# Editing an antibody Fv against very short patch repair endonuclease

Target, bacterial very short patch repair endonuclease (residues unprefixed): MDRLSPERRSWLMSRIRGANTKPEIQVRSLLHRMGYRFRLHRRDLPGTPDIVLPGRRVVVFVHGCFWHGHACKRTKMPKSREDYWLEKIEGNRRRDARKRKELRELGWKVVIVWECEIKRSERLARRMRATLGE

Starting Fv (heavy chain H: and light chain L:, each numbered sequentially): VH: QVQLQQSGPELVKPGASVKISCKASGYSFKVSFMSWVKQRPGEGPEWIGRIIPYFGSTSSTGKFKDKATLTADKSSNTAYIHLSSLTSEDSAVYFCARGDRWIDMDYWGQGTTLTVSS VL: DIQMTQSPASLSASVGEAVTITCRLSENVENDLAWYQQKQGKSPQLLVYRASTLAEGVPSRFSGSGSGTQFSLKINSLQPEDFGTYYCQHDDDDPFTFGGGTKLEIK

Every structure and binding outcome here comes from computational prediction, not from measurement.

## Mutant 1: L:Asn28Glu

With L:Asn28Glu, predicted binding is essentially unchanged. The CDR-L1 asparagine only grazes Arg120, and the glutamate finds no lasting partner despite its complementary charge. A backbone hydrogen bond from L:Asp94 to Arg123 also disappears. The starting design remains the current lead.

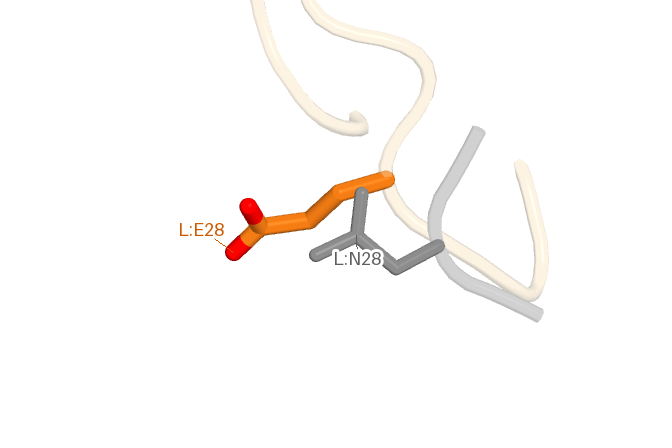
L:Asn28Glu, with the old side chain in gray and the new in orange; target residues, blue in these close-ups, are too distant to appear here. Throughout, dashed lines are the polar contacts of just the one model drawn; a bond that most other predictions lack is treated as absent in the text.

## Mutant 2: H:Ser57Met

H:Ser57Met makes the modelled interface deteriorate sharply. In CDR-H2, the serine hydrogen-bonds to the backbone of Gly69, which methionine's side chain cannot do. The mutant yields no reliable binding pose, so the cause remains uncertain. The edit is dropped.

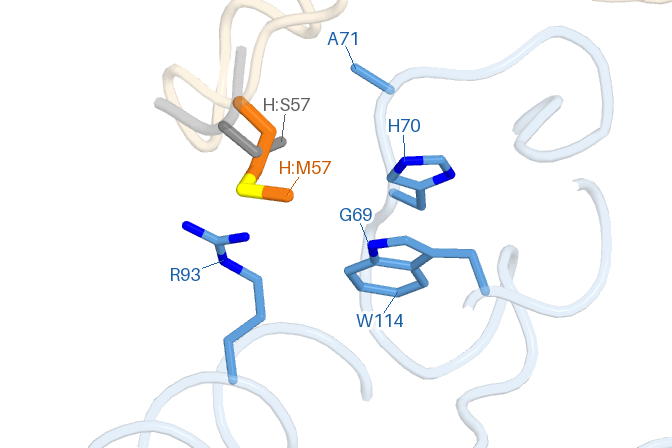
H:Ser57Met with Gly69, His70, Ala71, Arg93 and Trp114.

## Mutant 3: H:Phe33His and H:Ser57Ala

Combining H:Phe33His with H:Ser57Ala improves predicted binding. The CDR-H1 phenylalanine lies against Ala71 and Thr75, whereas histidine touches Lys73 and Lys76 and hydrogen-bonds to the Thr75 backbone. H:Ala57 gives up the bond to Gly69. In CDR-H3, H:Asp100 gains a backbone hydrogen bond to Lys76, and H:Asp104 a salt bridge with Lys73.

A polar ring plausibly suits this lysine-rich loop, but neither edit is tested alone. Both enter the current lead.

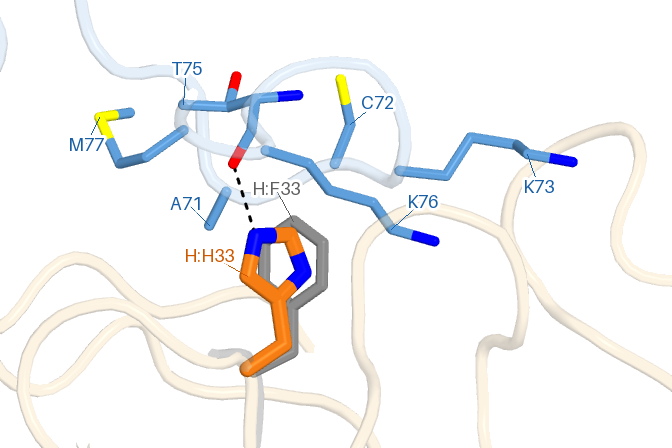
H:Phe33His with Ala71, Cys72, Lys73, Thr75, Lys76 and Met77.

## Mutant 4: H:Val31Ala

The H:Val31Ala mutant is expected to be a stronger binder. Alanine meets the same residues as the CDR-H1 valine: Met77, Glu82 and Leu86. Elsewhere, H:Tyr54 loses a hydrogen bond to Glu90. These contacts do not explain the gain, although a smaller side chain may sit more comfortably here. This mutant becomes the current lead.

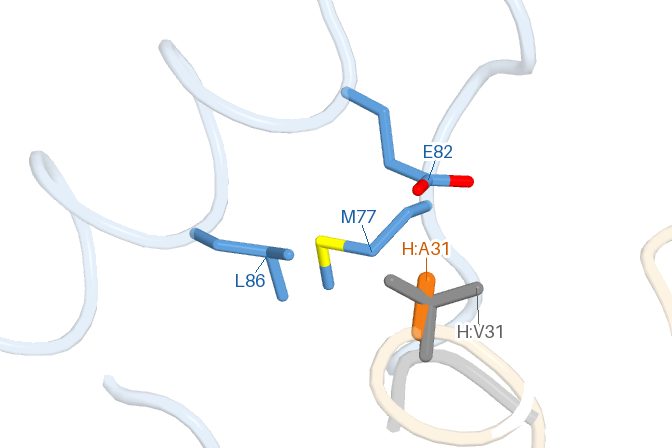
H:Val31Ala with Met77, Glu82 and Leu86.

## Mutant 5: H:Tyr54Trp and H:Ala57Leu

Together, H:Tyr54Trp and H:Ala57Leu leave computed binding about level. The CDR-H2 tyrosine rests against Leu86 and Glu90; tryptophan keeps the Leu86 contact and hydrogen-bonds to Glu90. Leucine leans on Ala71 and Arg93, which alanine only brushes, so bulk alone is unlikely to explain the methionine result at H:57. The two edits could mask each other, and neither is kept.

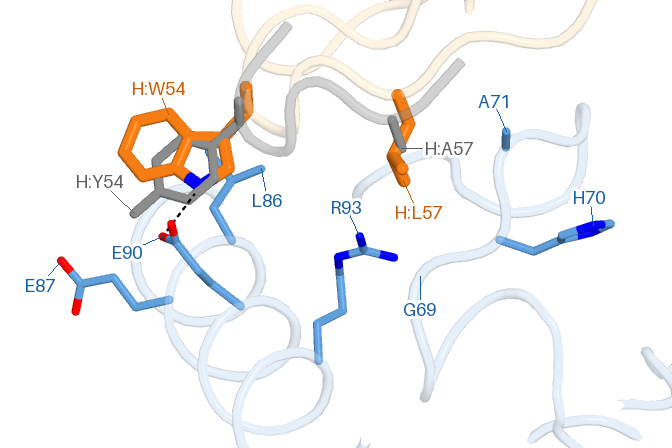
H:Tyr54Trp and H:Ala57Leu with Gly69, His70, Ala71, Leu86, Glu87, Glu90 and Arg93.

## Mutant 6: H:Arg50Tyr

After H:Arg50Tyr, computed binding goes down steeply. Like the CDR-H2 arginine, tyrosine touches Ala71 and Cys72 and bonds to the Ala71 backbone, and it adds a bond to the Cys72 backbone. However, H:His33 loses its Lys73 contact and its Thr75 hydrogen bond, and H:Ala31 leaves Leu86. The rigid ring may disturb its neighbours in a way that flexible arginine does not. Arginine stays.

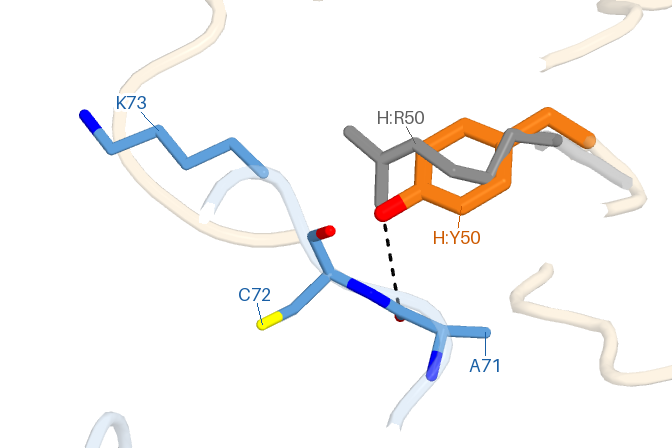
H:Arg50Tyr with Ala71, Cys72 and Lys73.

## Mutant 7: H:Arg50Tyr and L:Asp92Glu

Pairing H:Arg50Tyr with L:Asp92Glu gives a design predicted to bind far more weakly than the current lead. The longer CDR-L3 acid keeps the Lys119 salt bridge and adds one to Arg120. Yet H:His33 again loses Lys73 and Thr75, and the bridge from H:Asp104 to Lys73 breaks. Extra light-chain salt bridges apparently cannot offset the tyrosine, and the pair is discarded.

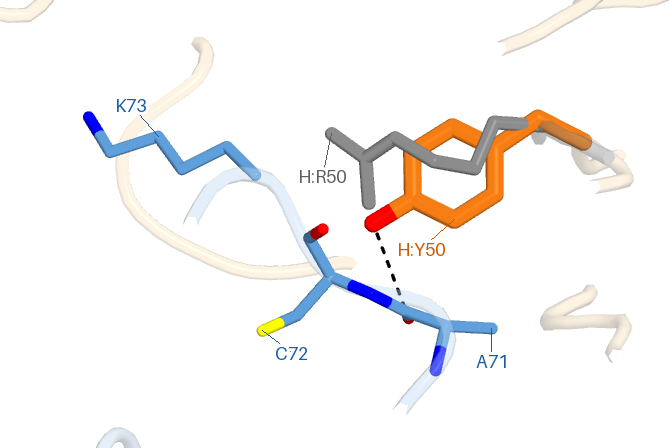
H:Arg50Tyr in the double mutant, with Ala71, Cys72 and Lys73.

## Mutant 8: L:Val29Trp

L:Val29Trp has little effect on predicted binding. The CDR-L1 valine has no persistent target contact, while the much larger tryptophan reaches Lys119 and Arg120. Meanwhile, H:His33 loses Lys73 and Lys76, and H:Asp100 loses its bond to Lys76. Gains at the edge may cancel losses at the centre. The current lead is retained.

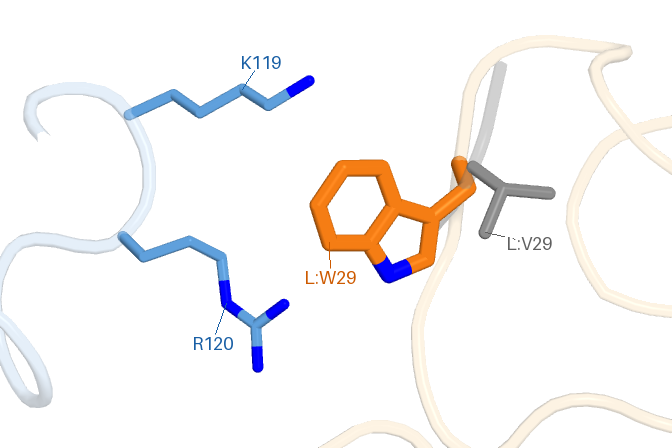
L:Val29Trp with Lys119 and Arg120.

## Mutant 9: L:Glu30Gln

Predicted binding is practically unchanged by L:Glu30Gln. Neither side chain engages the target consistently from this CDR-L1 position, which probably explains why removing the charge matters so little. The edit is not adopted.

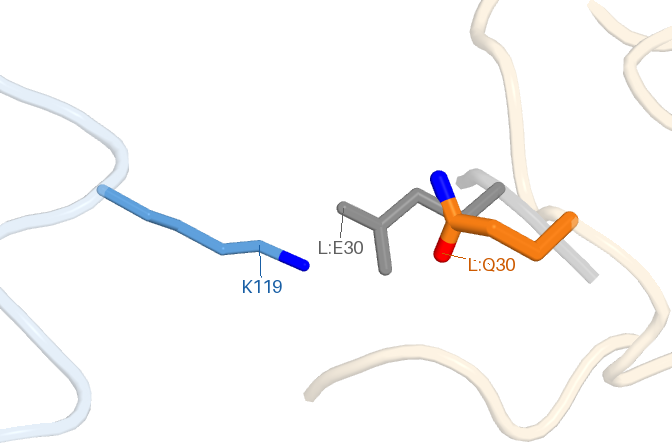
L:Glu30Gln with Lys119.

## Mutant 10: H:Tyr54Gln

With H:Tyr54Gln, the modelled interface deteriorates. Glutamine still touches Leu86 and hydrogen-bonds to Glu90, much as tryptophan does in mutant 5, but it lacks a broad, flat face to lay against the target helix. That surface seems to matter more than the hydrogen bond. Tyrosine is kept.

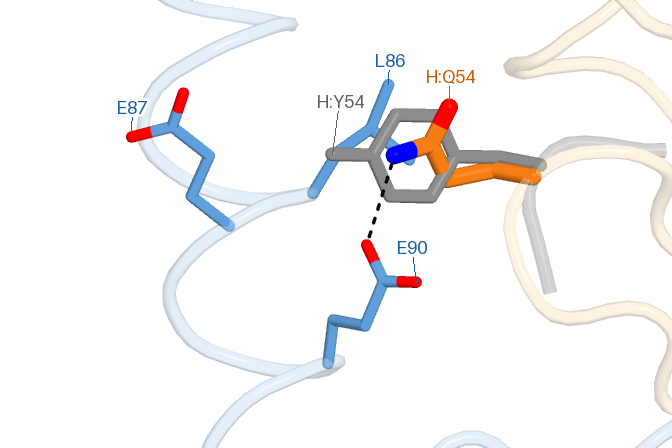
H:Tyr54Gln with Leu86, Glu87 and Glu90.

## Mutant 11: H:Phe55Tyr and L:Asp93Met

Predicted binding is greatly reduced when H:Phe55Tyr accompanies L:Asp93Met. The CDR-H2 phenylalanine nestles among Met77, Leu86, Ile89, Glu90 and Arg93; tyrosine gains Gly69 but loses Met77 and Glu90. In CDR-L3, methionine lies against Glu117, Arg120 and Arg123, replacing a loosely engaged aspartate. H:Ser28 also loses its hydrogen bond to Glu82.

A hydroxyl may fit poorly in the partly hydrophobic site, or the lost charge may matter beside the arginines. The effects cannot be separated, and both edits are dropped.

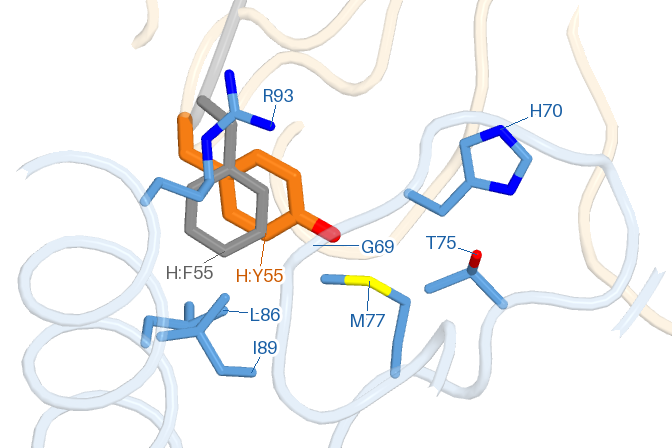
H:Phe55Tyr with Gly69, His70, Thr75, Met77, Leu86, Ile89 and Arg93.

## Mutant 12: H:Tyr54Ile

The H:Tyr54Ile mutant is expected to be a much weaker binder. Isoleucine touches Met77 and Leu86 but no longer reaches Glu90. CDR-H1 loosens too, as H:Ser28 and H:Ala31 lose Glu82 and H:Lys30 loses Leu86. Hydrophobicity alone appears insufficient, since this short, branched side chain does not span the helix as tyrosine does. The current lead stands.

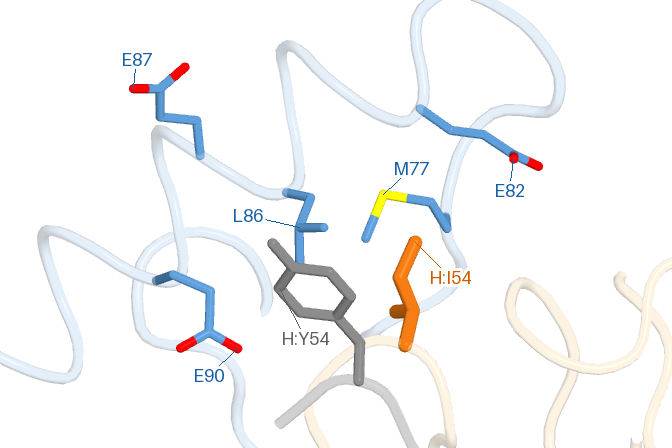
H:Tyr54Ile with Met77, Glu82, Leu86, Glu87 and Glu90.

## Mutant 13: H:Ala31Asn and H:Arg50Glu

Computed binding goes down sharply with H:Ala31Asn plus H:Arg50Glu. Asparagine keeps alanine's contacts and adds hydrogen bonds to Glu82 and the Pro78 backbone. Glutamate still touches Ala71 but loses arginine's backbone bond there and its Cys72 contact. The salt bridge from H:Lys30 to Asp83 and the bond from H:Ser28 to Glu82 both vanish. Mutant 6 makes H:50 a natural suspect, but asparagine may contribute. Neither edit is carried forward.

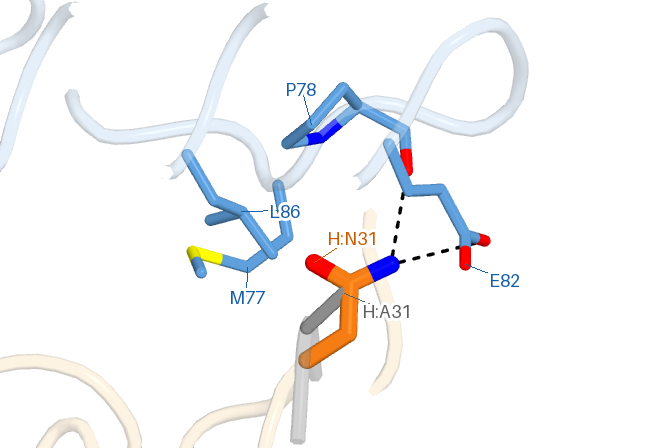
H:Ala31Asn with Met77, Pro78, Glu82 and Leu86.

## Mutant 14: L:Asp92Glu

On its own, L:Asp92Glu leaves the modelled interface about as good as before. Either acid forms a salt bridge with Lys119, so side-chain length seems unimportant here. This result also points to H:Arg50Tyr as the source of the decline in mutant 7. Aspartate remains.

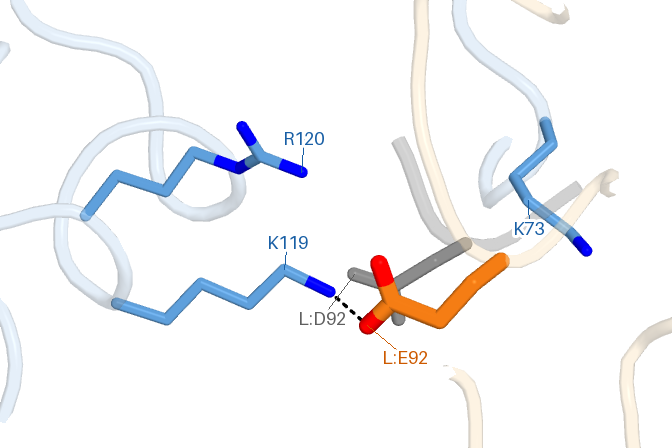
L:Asp92Glu with Lys73, Lys119 and Arg120.

## Mutant 15: L:Asp94Ser

Computed binding holds steady after L:Asp94Ser. The CDR-L3 aspartate only skims Ala71, Cys72 and Arg123, and serine skims just Arg123, suggesting that this charge contributes little. CDR-L1 gains links to Arg120 and Arg123, while H:His33 loses Lys73 and H:Asp100 loses its bond to Lys76. The current lead does not change.

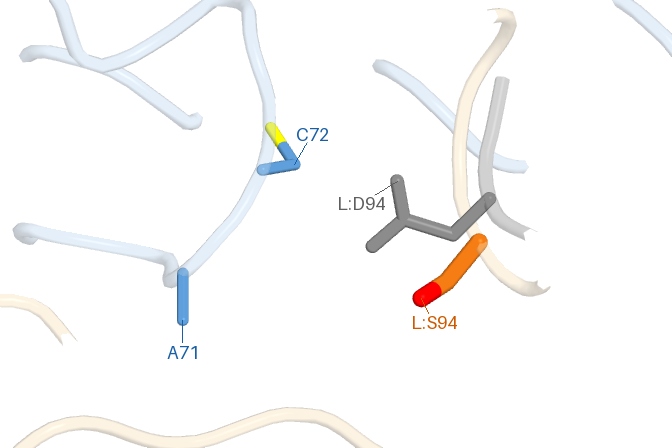
L:Asp94Ser with Ala71 and Cys72.

## Mutant 16: H:Arg101Gly

With H:Arg101Gly, the Fv is predicted to bind more tightly. The CDR-H3 arginine lies against Lys79, placing like charges together. Glycine instead uses its backbone to hydrogen-bond to Lys73 and Lys76. H:Asp100 forms a backbone-to-backbone bond with Met77, which H:His33 and H:Ile52 now also touch, although H:Ala31 loses Met77 and Leu86.

Removing a positive charge and freeing the backbone probably lets CDR-H3 settle against the lysine-rich loop. This mutant becomes the current lead.

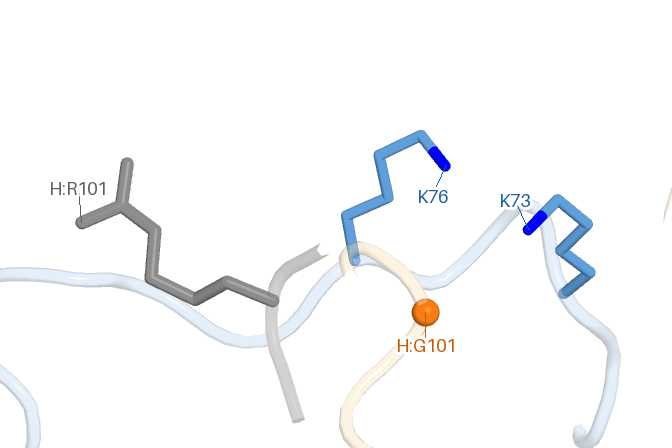
H:Arg101Gly with Lys73 and Lys76, the old binder overlaid on the new pose.

## Mutant 17: H:Tyr54Arg and L:Asp93Phe

Predicted binding is reduced by H:Tyr54Arg together with L:Asp93Phe. Arginine keeps tyrosine's contacts and adds salt bridges to Asp83 and Glu90, while phenylalanine rests against Arg120, which aspartate only grazes. However, H:Lys30 loses its own bridge to Asp83, and H:Ser28 its bond to Glu82. Arginine may displace an existing partner, though the phenylalanine could share responsibility. Both edits are set aside.

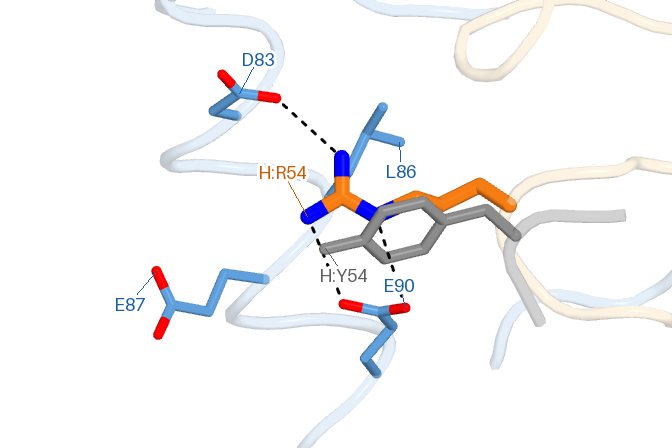
H:Tyr54Arg with Asp83, Leu86, Glu87 and Glu90.

## The final design

The best design overall is mutant 16, which carries H:Val31Ala, H:Phe33His, H:Ser57Ala and H:Arg101Gly. Its interface is modelled with confidence, and it is expected to be a far stronger binder than the starting Fv.

Final sequence: VH: QVQLQQSGPELVKPGASVKISCKASGYSFKASHMSWVKQRPGEGPEWIGRIIPYFGATSSTGKFKDKATLTADKSSNTAYIHLSSLTSEDSAVYFCARGDGWIDMDYWGQGTTLTVSS VL: DIQMTQSPASLSASVGEAVTITCRLSENVENDLAWYQQKQGKSPQLLVYRASTLAEGVPSRFSGSGSGTQFSLKINSLQPEDFGTYYCQHDDDDPFTFGGGTKLEIK

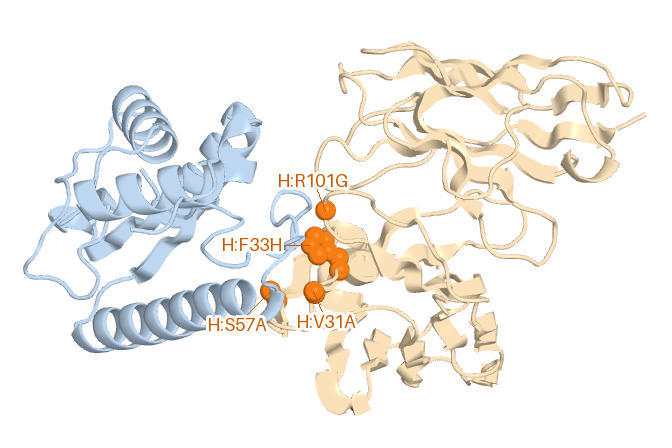
The final complex, with the target in pale blue, the binder in pale orange and side chains that differ from the start as orange spheres.

## What this target wants from a binder

Along the target's helical face from Glu82 to Arg93, the predictions favor aromatic side chains, with tyrosine at H:54 and phenylalanine at H:55 covering Leu86, Ile89 and Glu90. Alanine is preferred to valine at H:31, beside H:Ser28 and H:Lys30, which hold Glu82 and Asp83.

Against the loop from Ala71 to Lys79, they favor backbone hydrogen bonds and acidic partners. Glycine suits H:101, H:Asp104 and L:Asp91 pair with Lys73, and H:Trp102 covers Lys76 and Lys79. H:Arg50 and H:Ile52 sit over Ala71. H:His33 and H:Ala57 are supported as a pair. At the edge, either acid at L:92 serves Lys119, while the edits at L:28, L:29, L:30 and L:94 make little difference.

The predictions argue against tyrosine at H:50, methionine at H:57, glutamine or isoleucine at H:54, and arginine at H:101. Glutamate at H:50, asparagine at H:31, arginine at H:54, tyrosine at H:55 and hydrophobic residues at L:93 are suspect only from double mutants. A new hydrogen bond or salt bridge does not by itself improve predicted binding, particularly when neighbouring residues lose their contacts in exchange.